The target, a macro domain-containing protein from Myxococcota: MPTLFTKGDLFNEPGISAFAHGCDCAGGMSAGVAAAFKKRWPRMFEEYAVRCQDGRFKLGDVFVWNEGKETVFNLAIQEHWKKKAKYPALVTALEKMLPLAEAAGIETIGLPRIGAGLGGLDFPRVKRILTDVAAGSRVALVVFDQYIRKAPPAAT

The starting design, a 66-residue helical minibinder: RRSIANLSDRDVRRYLKVFRLALRLAKRGDDFGHYEREFRKHLGFNPEQFREFRRVMKRKIRELER

Predicted starting complex, target first:
């Protein structure tokens, strides 16, 4: 499927109930977009933190969380929140994620700007990676800029 | 021959879902021309084949809105 890149609120797009984001392996889901995932799924964070503490979440791993009608793919792309994310870990995690999503009947996955910003990856390169990995999958990736909670439109 | 006629009904439904999403995002200020280029590249369609694909997608969207 093609990958779409847009601006908007990842958590407020009609028809998107599956999400993915980049995580460190040290339990540091506390800043930027990661804090929004922790706030939305606090039980997911608790399990993520246990996996990190136990050494069960390493670069290239995927931790899948299901809650109600929502699915979250936690992608291990960063060893520690003080270190840069790694392109090989991102590719490996995406290649694990897509078959899992297909098996679950998931057709779209919403993502933030994974690995960019604090992760230190070049976003143009991340865009190419996402597009190339998803091209052979029946899953469509939709990448959102996490810039603002949506306000009501001025013209109603 | 590669065209929308050679896509399975399941693939057409998947492409329709993503195409509808792309249209909705474009109405909110994104460049739909960029999404069309991504679709064309992904499908491997020439301009004529892609015009046929787009026509069918828009027709199916109108059918869903009734």
């Amino acid at each position: 499927m093609p990958t779409l890149f847009t601006k908007g609120d990842l958590f407020n797009e009609p028809g998107i109930s599956a999400f993915a984001h980049g995580c460190d392996c040290a339990g540091g889901m506390s800043a930027g977009v990661a804090a929004a995932f922790k706030k939305r799924w606090p039980r997911m964070f608790e399990e993520y933190a246990v996996r990190c503490q136990d050494g069960r979440f390493k670069l290239g791993d995927v931790f899948v969380w299901n809650e109600g009608k929502e699915t979250v793919f936690n992608l291990a792309i960063q060893e520690h929140w003080k270190k840069k994310a790694k392109y090989p870990a991102l590719v490996t995690a995406l290649e694990k994620m897509l078959p899992l999503a297909e098996a679950a009947g998931i057709e779209t996955i919403g993502l933030p700007r994974i690995g960019a910003g604090l992760g230190g990856l070049d976003f143009p390169r991340v865009k190419r990676i996402l597009t190339d990995v998803a091209a052979g999958s029946r899953v469509a990736l939709v990448v959102f800029d996490q810039y603002i909670r949506k306000a009501p439109p001025a013209a109603t | 021959r590669r065209s929308i006629a050679n896509l399975s009904d399941r693939d057409v439904r998947r492409y329709l879902k993503v195409f509808r999403l792309a249209l909705r995002l474009a109405k909110r200020g994104d460049d739909f021309g960029h999404y069309e280029r991504e679709f064309r590249k992904h499908l491997g369609f020439n301009p004529e084949q892609f015009r046929e694909f787009r026509r069918v997608m828009k027709r199916k969207i109108r059918e869903l809105e009734r």

The site ran along the target's opening stretch, from Met1 and Pro2 through a strand carrying Leu4 and Thr6, with the charged Glu13, Glu107 and Arg138 in nearby loops. The binder lay against it with its first two helices and the loop between them. All structures and outcomes here were computed, and none was measured in an experiment. Each variant carried replacements in the binder and was compared with the template, the best design up to that point.

The first variant changed phenylalanine 39 to leucine, and predicted binding was reduced. Both side chains reached from the second helix to the target's Pro2. Aromatic rings stack well against proline, so leucine may have offered a poorer surface to the same partner.

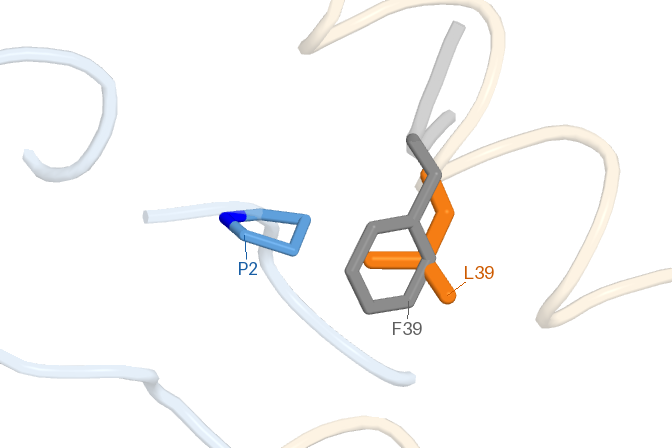
Phenylalanine 39 to leucine beside the target's Pro2, with the old side chain in gray, the new one in orange and the target in blue. In every panel, a dashed line is a polar contact in that particular model; only those that persist from model to model count as bonds in the text.

Changing histidine 34 to proline was expected to enhance affinity, and this variant became the template. Neither residue kept up a contact with the target, although the binder's Arg28 gained a hydrogen bond to the backbone of target Lys7. Proline might have steadied the second helix near its beginning, but the contacts at this position do not explain the gain.

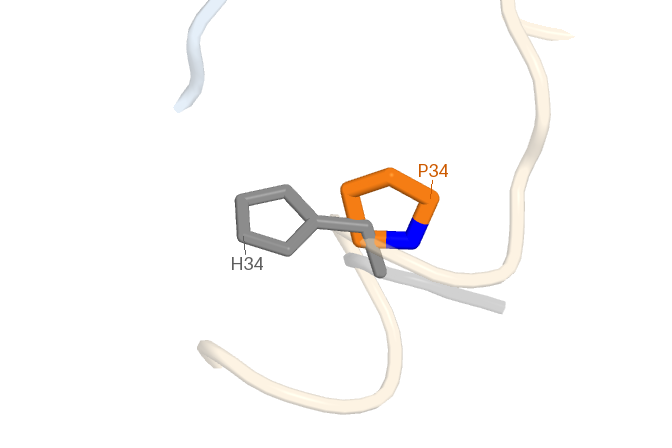
Histidine 34 to proline, with no target residue near enough to draw.

With leucine 21 to isoleucine, leucine 25 to lysine and aspartate 30 to glutamate together, predicted binding was essentially unchanged. Ile21 met the target's Ile16 and Val142 instead of Leu4, and Lys25 added a salt bridge to Glu13 and a hydrogen bond to the Lys7 backbone. However, Glu30 lost the aspartate's hydrogen bond to target Thr6, and the binder's Arg28 and Tyr35 gave up their bonds to the target backbone. Gains and losses may have cancelled, and the template stayed.

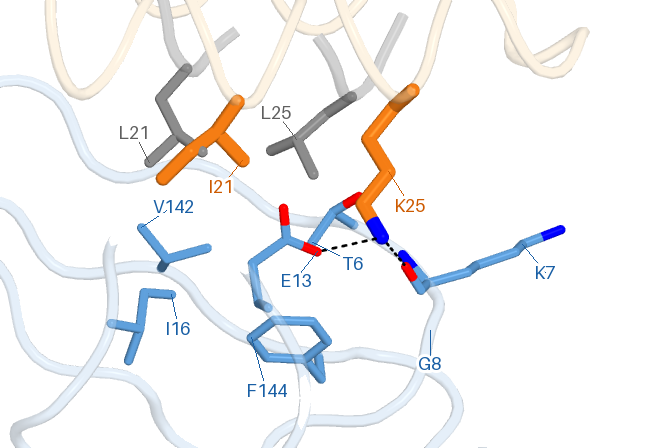
Leucine 25 to lysine and leucine 21 to isoleucine, with target residues including Thr6, Glu13, Ile16 and Val142.

A variant combining leucine 21 to tyrosine, leucine 25 to methionine and arginine 28 to asparagine was expected to be a much weaker binder. Tyr21 lay against the target's Ile16 and Val142, and Met25 against Thr6 and Glu13. The short, neutral Asn28 kept neither the arginine's salt bridge to Glu13 nor its bond to the Lys7 backbone. Lost charge pairing and extra bulk at position 21 were both plausible causes.

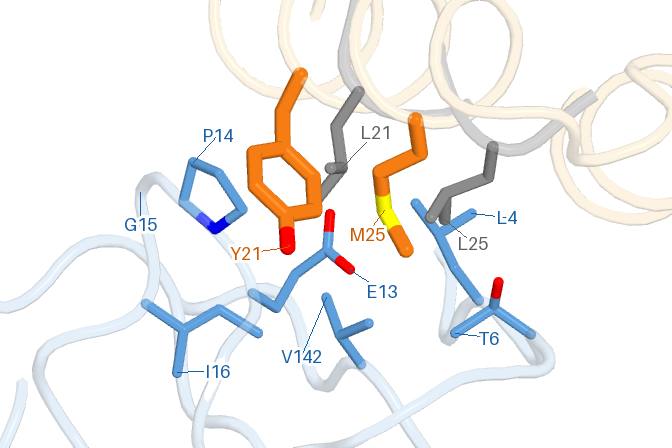
Leucine 21 to tyrosine and leucine 25 to methionine, with target residues including Leu4, Thr6, Glu13 and Ile16.

Pairing leucine 25 to lysine with glutamate 38 to alanine improved predicted binding, and both replacements were carried forward. Like leucine, Lys25 rested on the target's Thr6, but its charged tip also paired with Glu13 and took over the Lys7 backbone bond from binder Arg28. Position 38 only grazed the target before and after. Lysine's greasy stem and polar end seemed well suited to this spot, though the alanine may have contributed too.

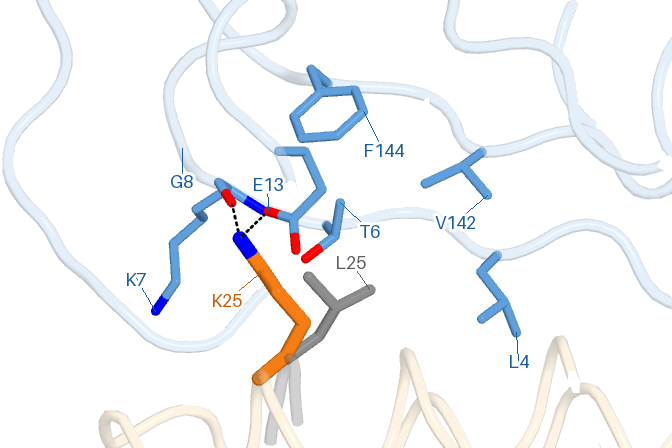
Leucine 25 to lysine, with target residues including Thr6, Lys7 and Glu13.

Leucine 21 to glutamate, together with alanine 38 to isoleucine, was expected to reduce affinity sharply. The variant could not be placed reliably on the target. In the template, Leu21 had by now settled against the target's Ile16 and Val142, a nonpolar patch where a carboxylate would probably be costly to bury. The larger residue at 38 could also have interfered.

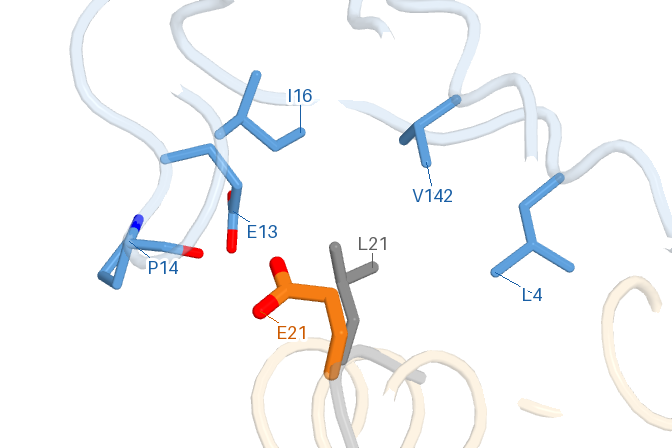
Leucine 21 to glutamate, laid onto the template's pose, with target residues including Glu13, Ile16 and Val142.

The variant with histidine 42 to aspartate was predicted to bind better and took over as the template. Histidine had leaned from the second helix onto the target's Met1, Pro2 and Ala135. Aspartate left Ala135, stayed against Met1 and Pro2, and accepted a hydrogen bond from the Met1 backbone. An acid plausibly suited the positively charged start of the target chain, enough to outweigh the salt bridge that binder Arg28 lost with target Glu13.

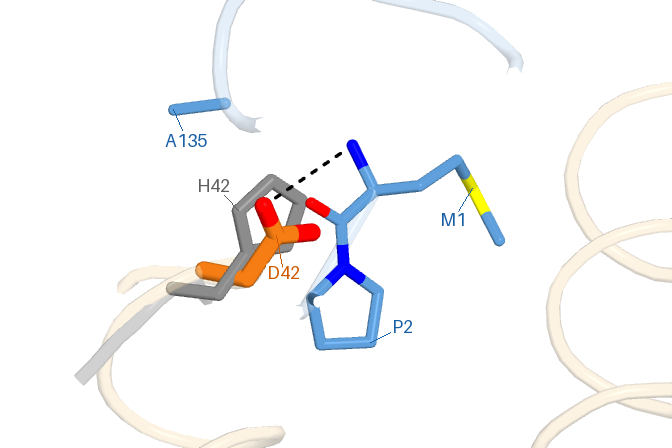
Histidine 42 to aspartate beside the target's Met1, Pro2 and Ala135.

Serine 3 to histidine left predicted binding about where it was, and the serine was kept. This position lay in the binder's opening loop, where neither side chain had a lasting contact with the target.

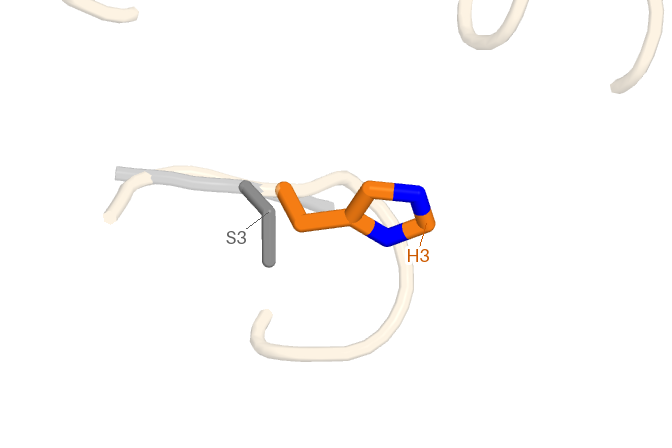
Serine 3 to histidine, with no target residue within drawing range.

When arginine 24 to glutamate was combined with tyrosine 35 to lysine, predicted binding fell steeply, and no dependable arrangement of the complex emerged. In the template, Arg24 had hydrogen-bonded to the backbone of target Pro14, while Tyr35 had covered Leu4 and bonded to Thr6. The replacements would have brought an acid near the target's Glu13 and swapped a ring over Leu4 for a flexible, charged chain. Either could have done the damage.

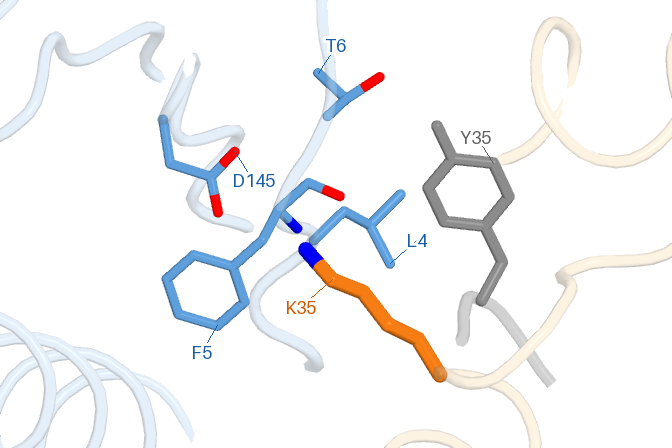
Tyrosine 35 to lysine, laid onto the template's pose, with the target's Leu4, Phe5, Thr6 and Asp145.

The next variant carried leucine 21 to isoleucine, alanine 22 to phenylalanine and lysine 25 to valine, and was predicted to bind far worse. Where alanine had just brushed the target's Leu4, Phe22 pressed against Pro2, Thr3, Leu4 and Val142. Ile21 touched target Thr108 in place of Val142, and binder Tyr35 came off Leu4. Val25 could not make lysine's polar links to target Lys7 and Glu13. The new ring may have crowded out its neighbours, with the lost lysine adding to the cost.

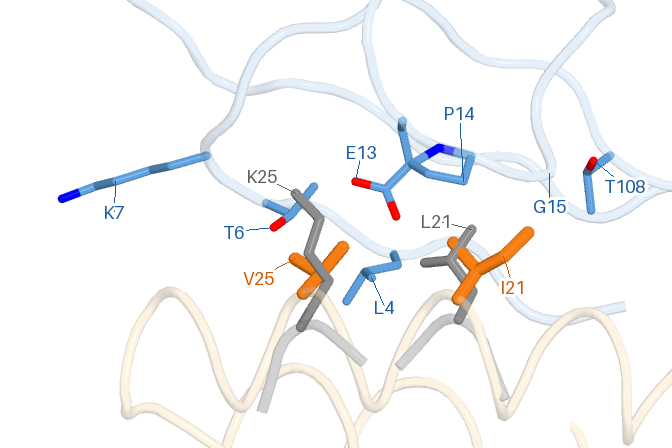
Lysine 25 to valine and leucine 21 to isoleucine, with target residues including Leu4, Thr6, Glu13 and Thr108.

Arginine 10 to histidine, leucine 21 to alanine and aspartate 42 to glutamate together greatly reduced predicted binding. The position of this variant on the target was uncertain. Removing Arg10 should, if anything, have eased repulsion from the target's Arg138. Suspicion therefore fell on Ala21, probably too small to cover target Ile16 and Val142, and on Glu42, whose extra length might have spoiled the bond to Met1.

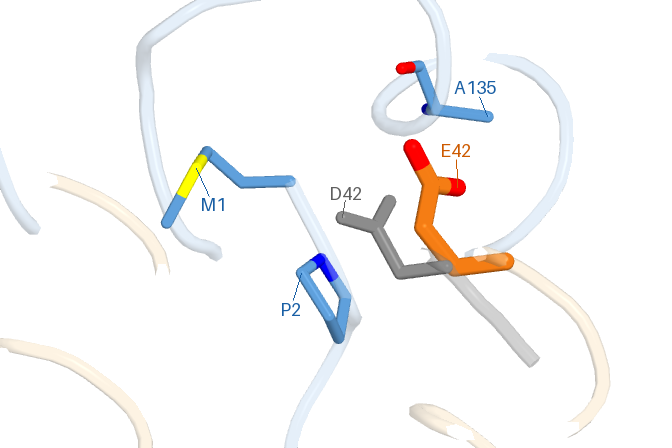
Aspartate 42 to glutamate near the target's Met1, Pro2 and Ala135.

A much weaker binder was also expected from lysine 17 to tyrosine, lysine 25 to glutamate and phenylalanine 39 to tryptophan. Again there was no trustworthy model of the complex. The template's Lys17 and Lys25 had formed salt bridges with the target's Glu107 and Glu13, which neither new residue could reproduce, and Glu25 would probably have repelled Glu13. The effect of a larger ring over target Pro2 could not be separated from these changes.

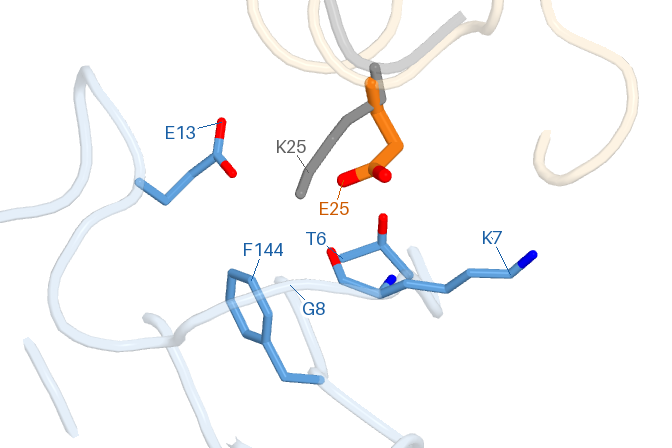
Lysine 25 to glutamate, laid onto the template's pose, with target residues including Thr6, Lys7 and Glu13.

Arginine 28 to valine with phenylalanine 39 to valine was predicted to bind worse. Arg28 had only skimmed the target's Pro14 in this template, and Val28 had no lasting contact. Val39 still reached target Pro2, but the first helix's contacts shifted, with binder Leu21 losing target Ile16 and picking up Leu4. As with the earlier leucine, losing the ring at 39 was a plausible cause, though not an isolated one here.

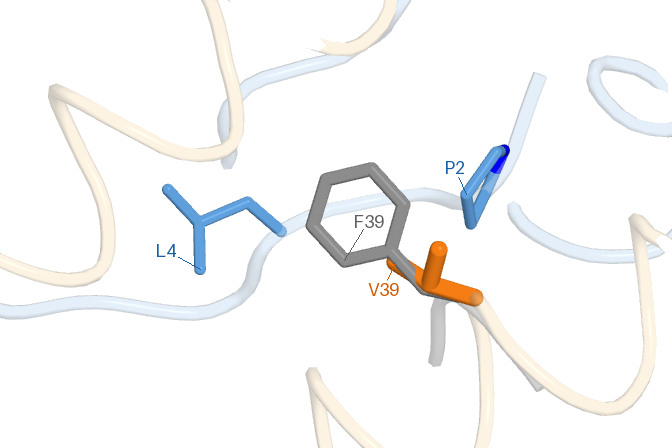
Phenylalanine 39 to valine beside the target's Pro2 and Leu4.

Tyrosine 15 to serine plus alanine 22 to proline was expected to cut affinity severely. No convincing bound arrangement was found. Serine would have removed a broad ring from the target's Met1 and Pro2, while proline, which cannot donate a backbone hydrogen bond, may have kinked the first helix where it passed target Leu4.

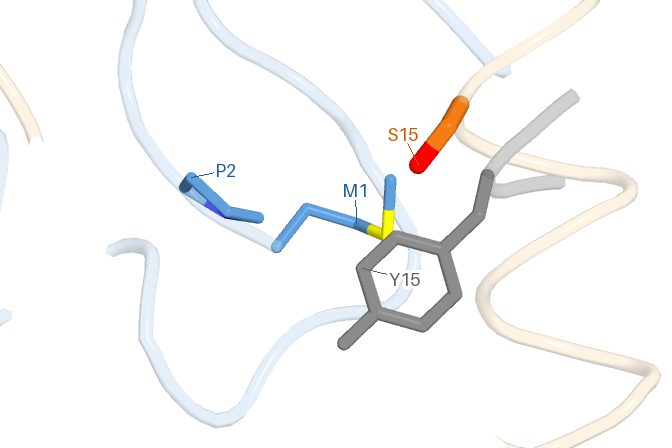
Tyrosine 15 to serine near the target's Met1 and Pro2.

On its own, aspartate 42 to phenylalanine reduced predicted binding. The ring touched the target's Met1, Pro2 and Ala135, much as histidine had, but could not make aspartate's bond to the Met1 backbone. Binder Tyr15 also lost its contact with Pro2. A well-placed polar group appeared to be worth more here than a wider contact surface.

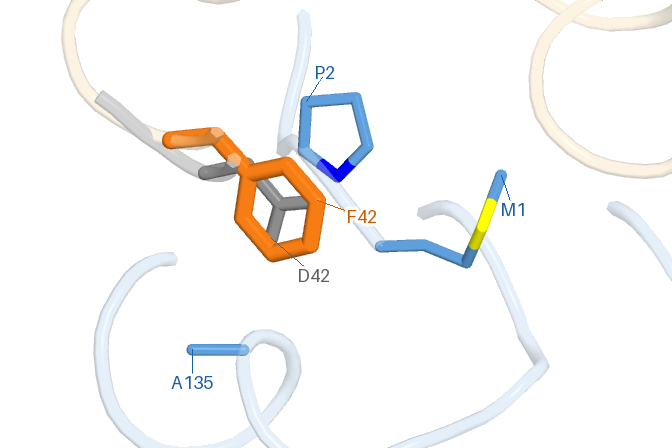
Aspartate 42 to phenylalanine beside the target's Met1, Pro2 and Ala135.

Leucine 21 to isoleucine, aspartate 30 to glutamate and tyrosine 35 to phenylalanine gave a variant expected to be a stronger binder, and it became the template. Ile21 held on to the target's Ile16 and Val142 and also touched Glu13. From the connecting loop, Glu30 kept the hydrogen bond to target Thr6, lay against Thr6 and Lys7, and bonded to the Lys7 backbone. Phe35 covered target Leu4 and Thr6 without tyrosine's hydrogen bond. The replacements at 21 and 30 had brought no net gain in an earlier combination, so any benefit from them probably depended on their surroundings.

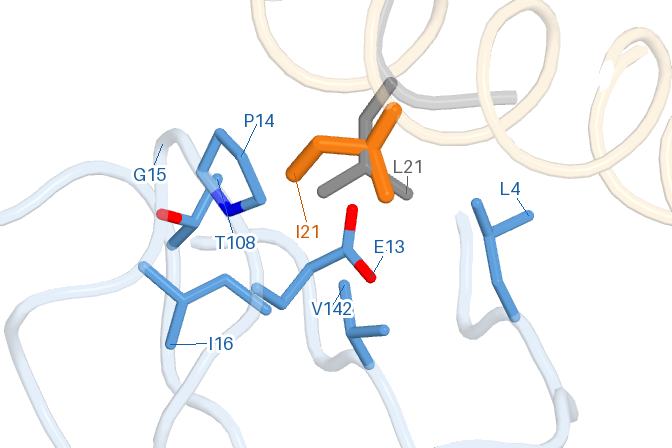
Leucine 21 to isoleucine, with target residues including Glu13, Ile16 and Val142.

Changing glutamate 30 to glycine was expected to reduce affinity. With no side chain, the position lost its hold on the target's Thr6 and Lys7. This suggested that the glutamate's contacts were useful, although glycine may also have loosened the binder's loop.

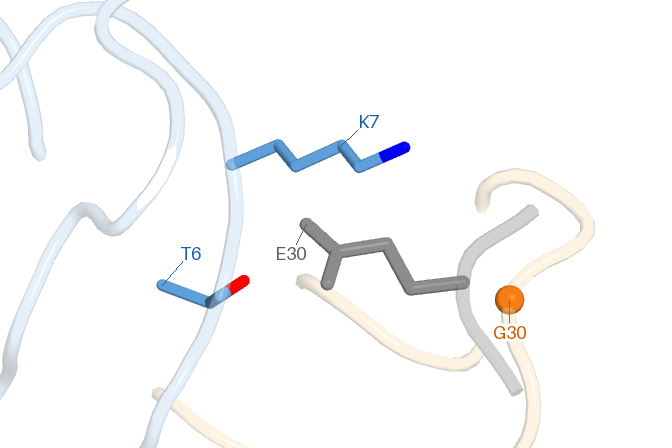
Glutamate 30 to glycine beside the target's Thr6 and Lys7.

With alanine 5 to serine and lysine 58 to valine, predicted binding hardly moved, and the template was retained. These positions, in the opening loop and the third helix, made no sustained contact with the target before or after.

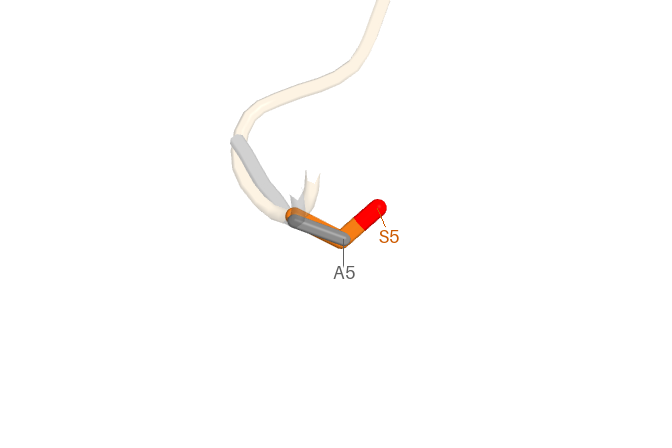
Alanine 5 to serine, with no target residue close enough to show.

The best design overall carried Ile21, Lys25, Glu30, Pro34, Phe35, Ala38 and Asp42. It was predicted to bind far better than the starting design, and its interface was modelled with confidence.

Its sequence: RRSIANLSDRDVRRYLKVFRIALRKAKRGEDFGPFERAFRKDLGFNPEQFREFRRVMKRKIRELER

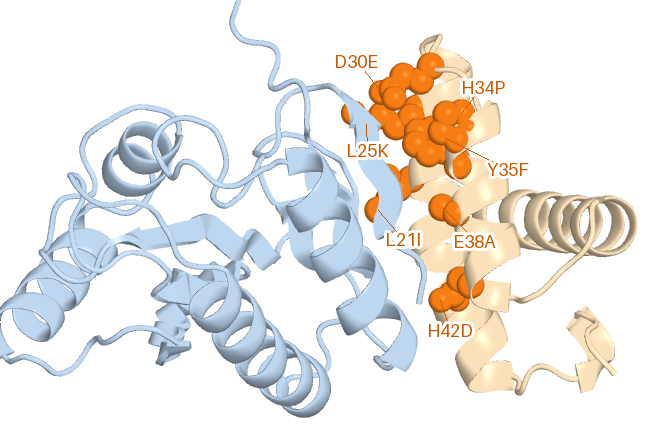
The final complex, with the target in pale blue, the binder in pale orange and the side chains that differ from the start as orange spheres.

For this target, the predictions favored a nonpolar centre with polar anchors around it. In the centre, the binder's Val18 and Phe35 covered target Leu4, a medium-sized hydrophobic residue at 21 met Ile16 and Val142, and the rings of Tyr15 and Phe39 lay against Pro2. Around these, the favored design placed Lys17 opposite the target's Glu107, Arg24 and Lys25 opposite Glu13, Glu30 against Thr6 and Lys7, and Asp42 at the Met1 backbone. Single replacements gave the clearest support for Glu30, Phe39 and Asp42, and for Pro34 just off the interface.

The predictions disfavored a smaller aliphatic residue at binder position 39, a ring at 42 and glycine at 30. On the less certain evidence of combined replacements, they also argued against acids facing the target's Glu13, a charged, tiny or bulky residue at 21, a large ring or proline at 22, and the loss of the ring at 15 or 35.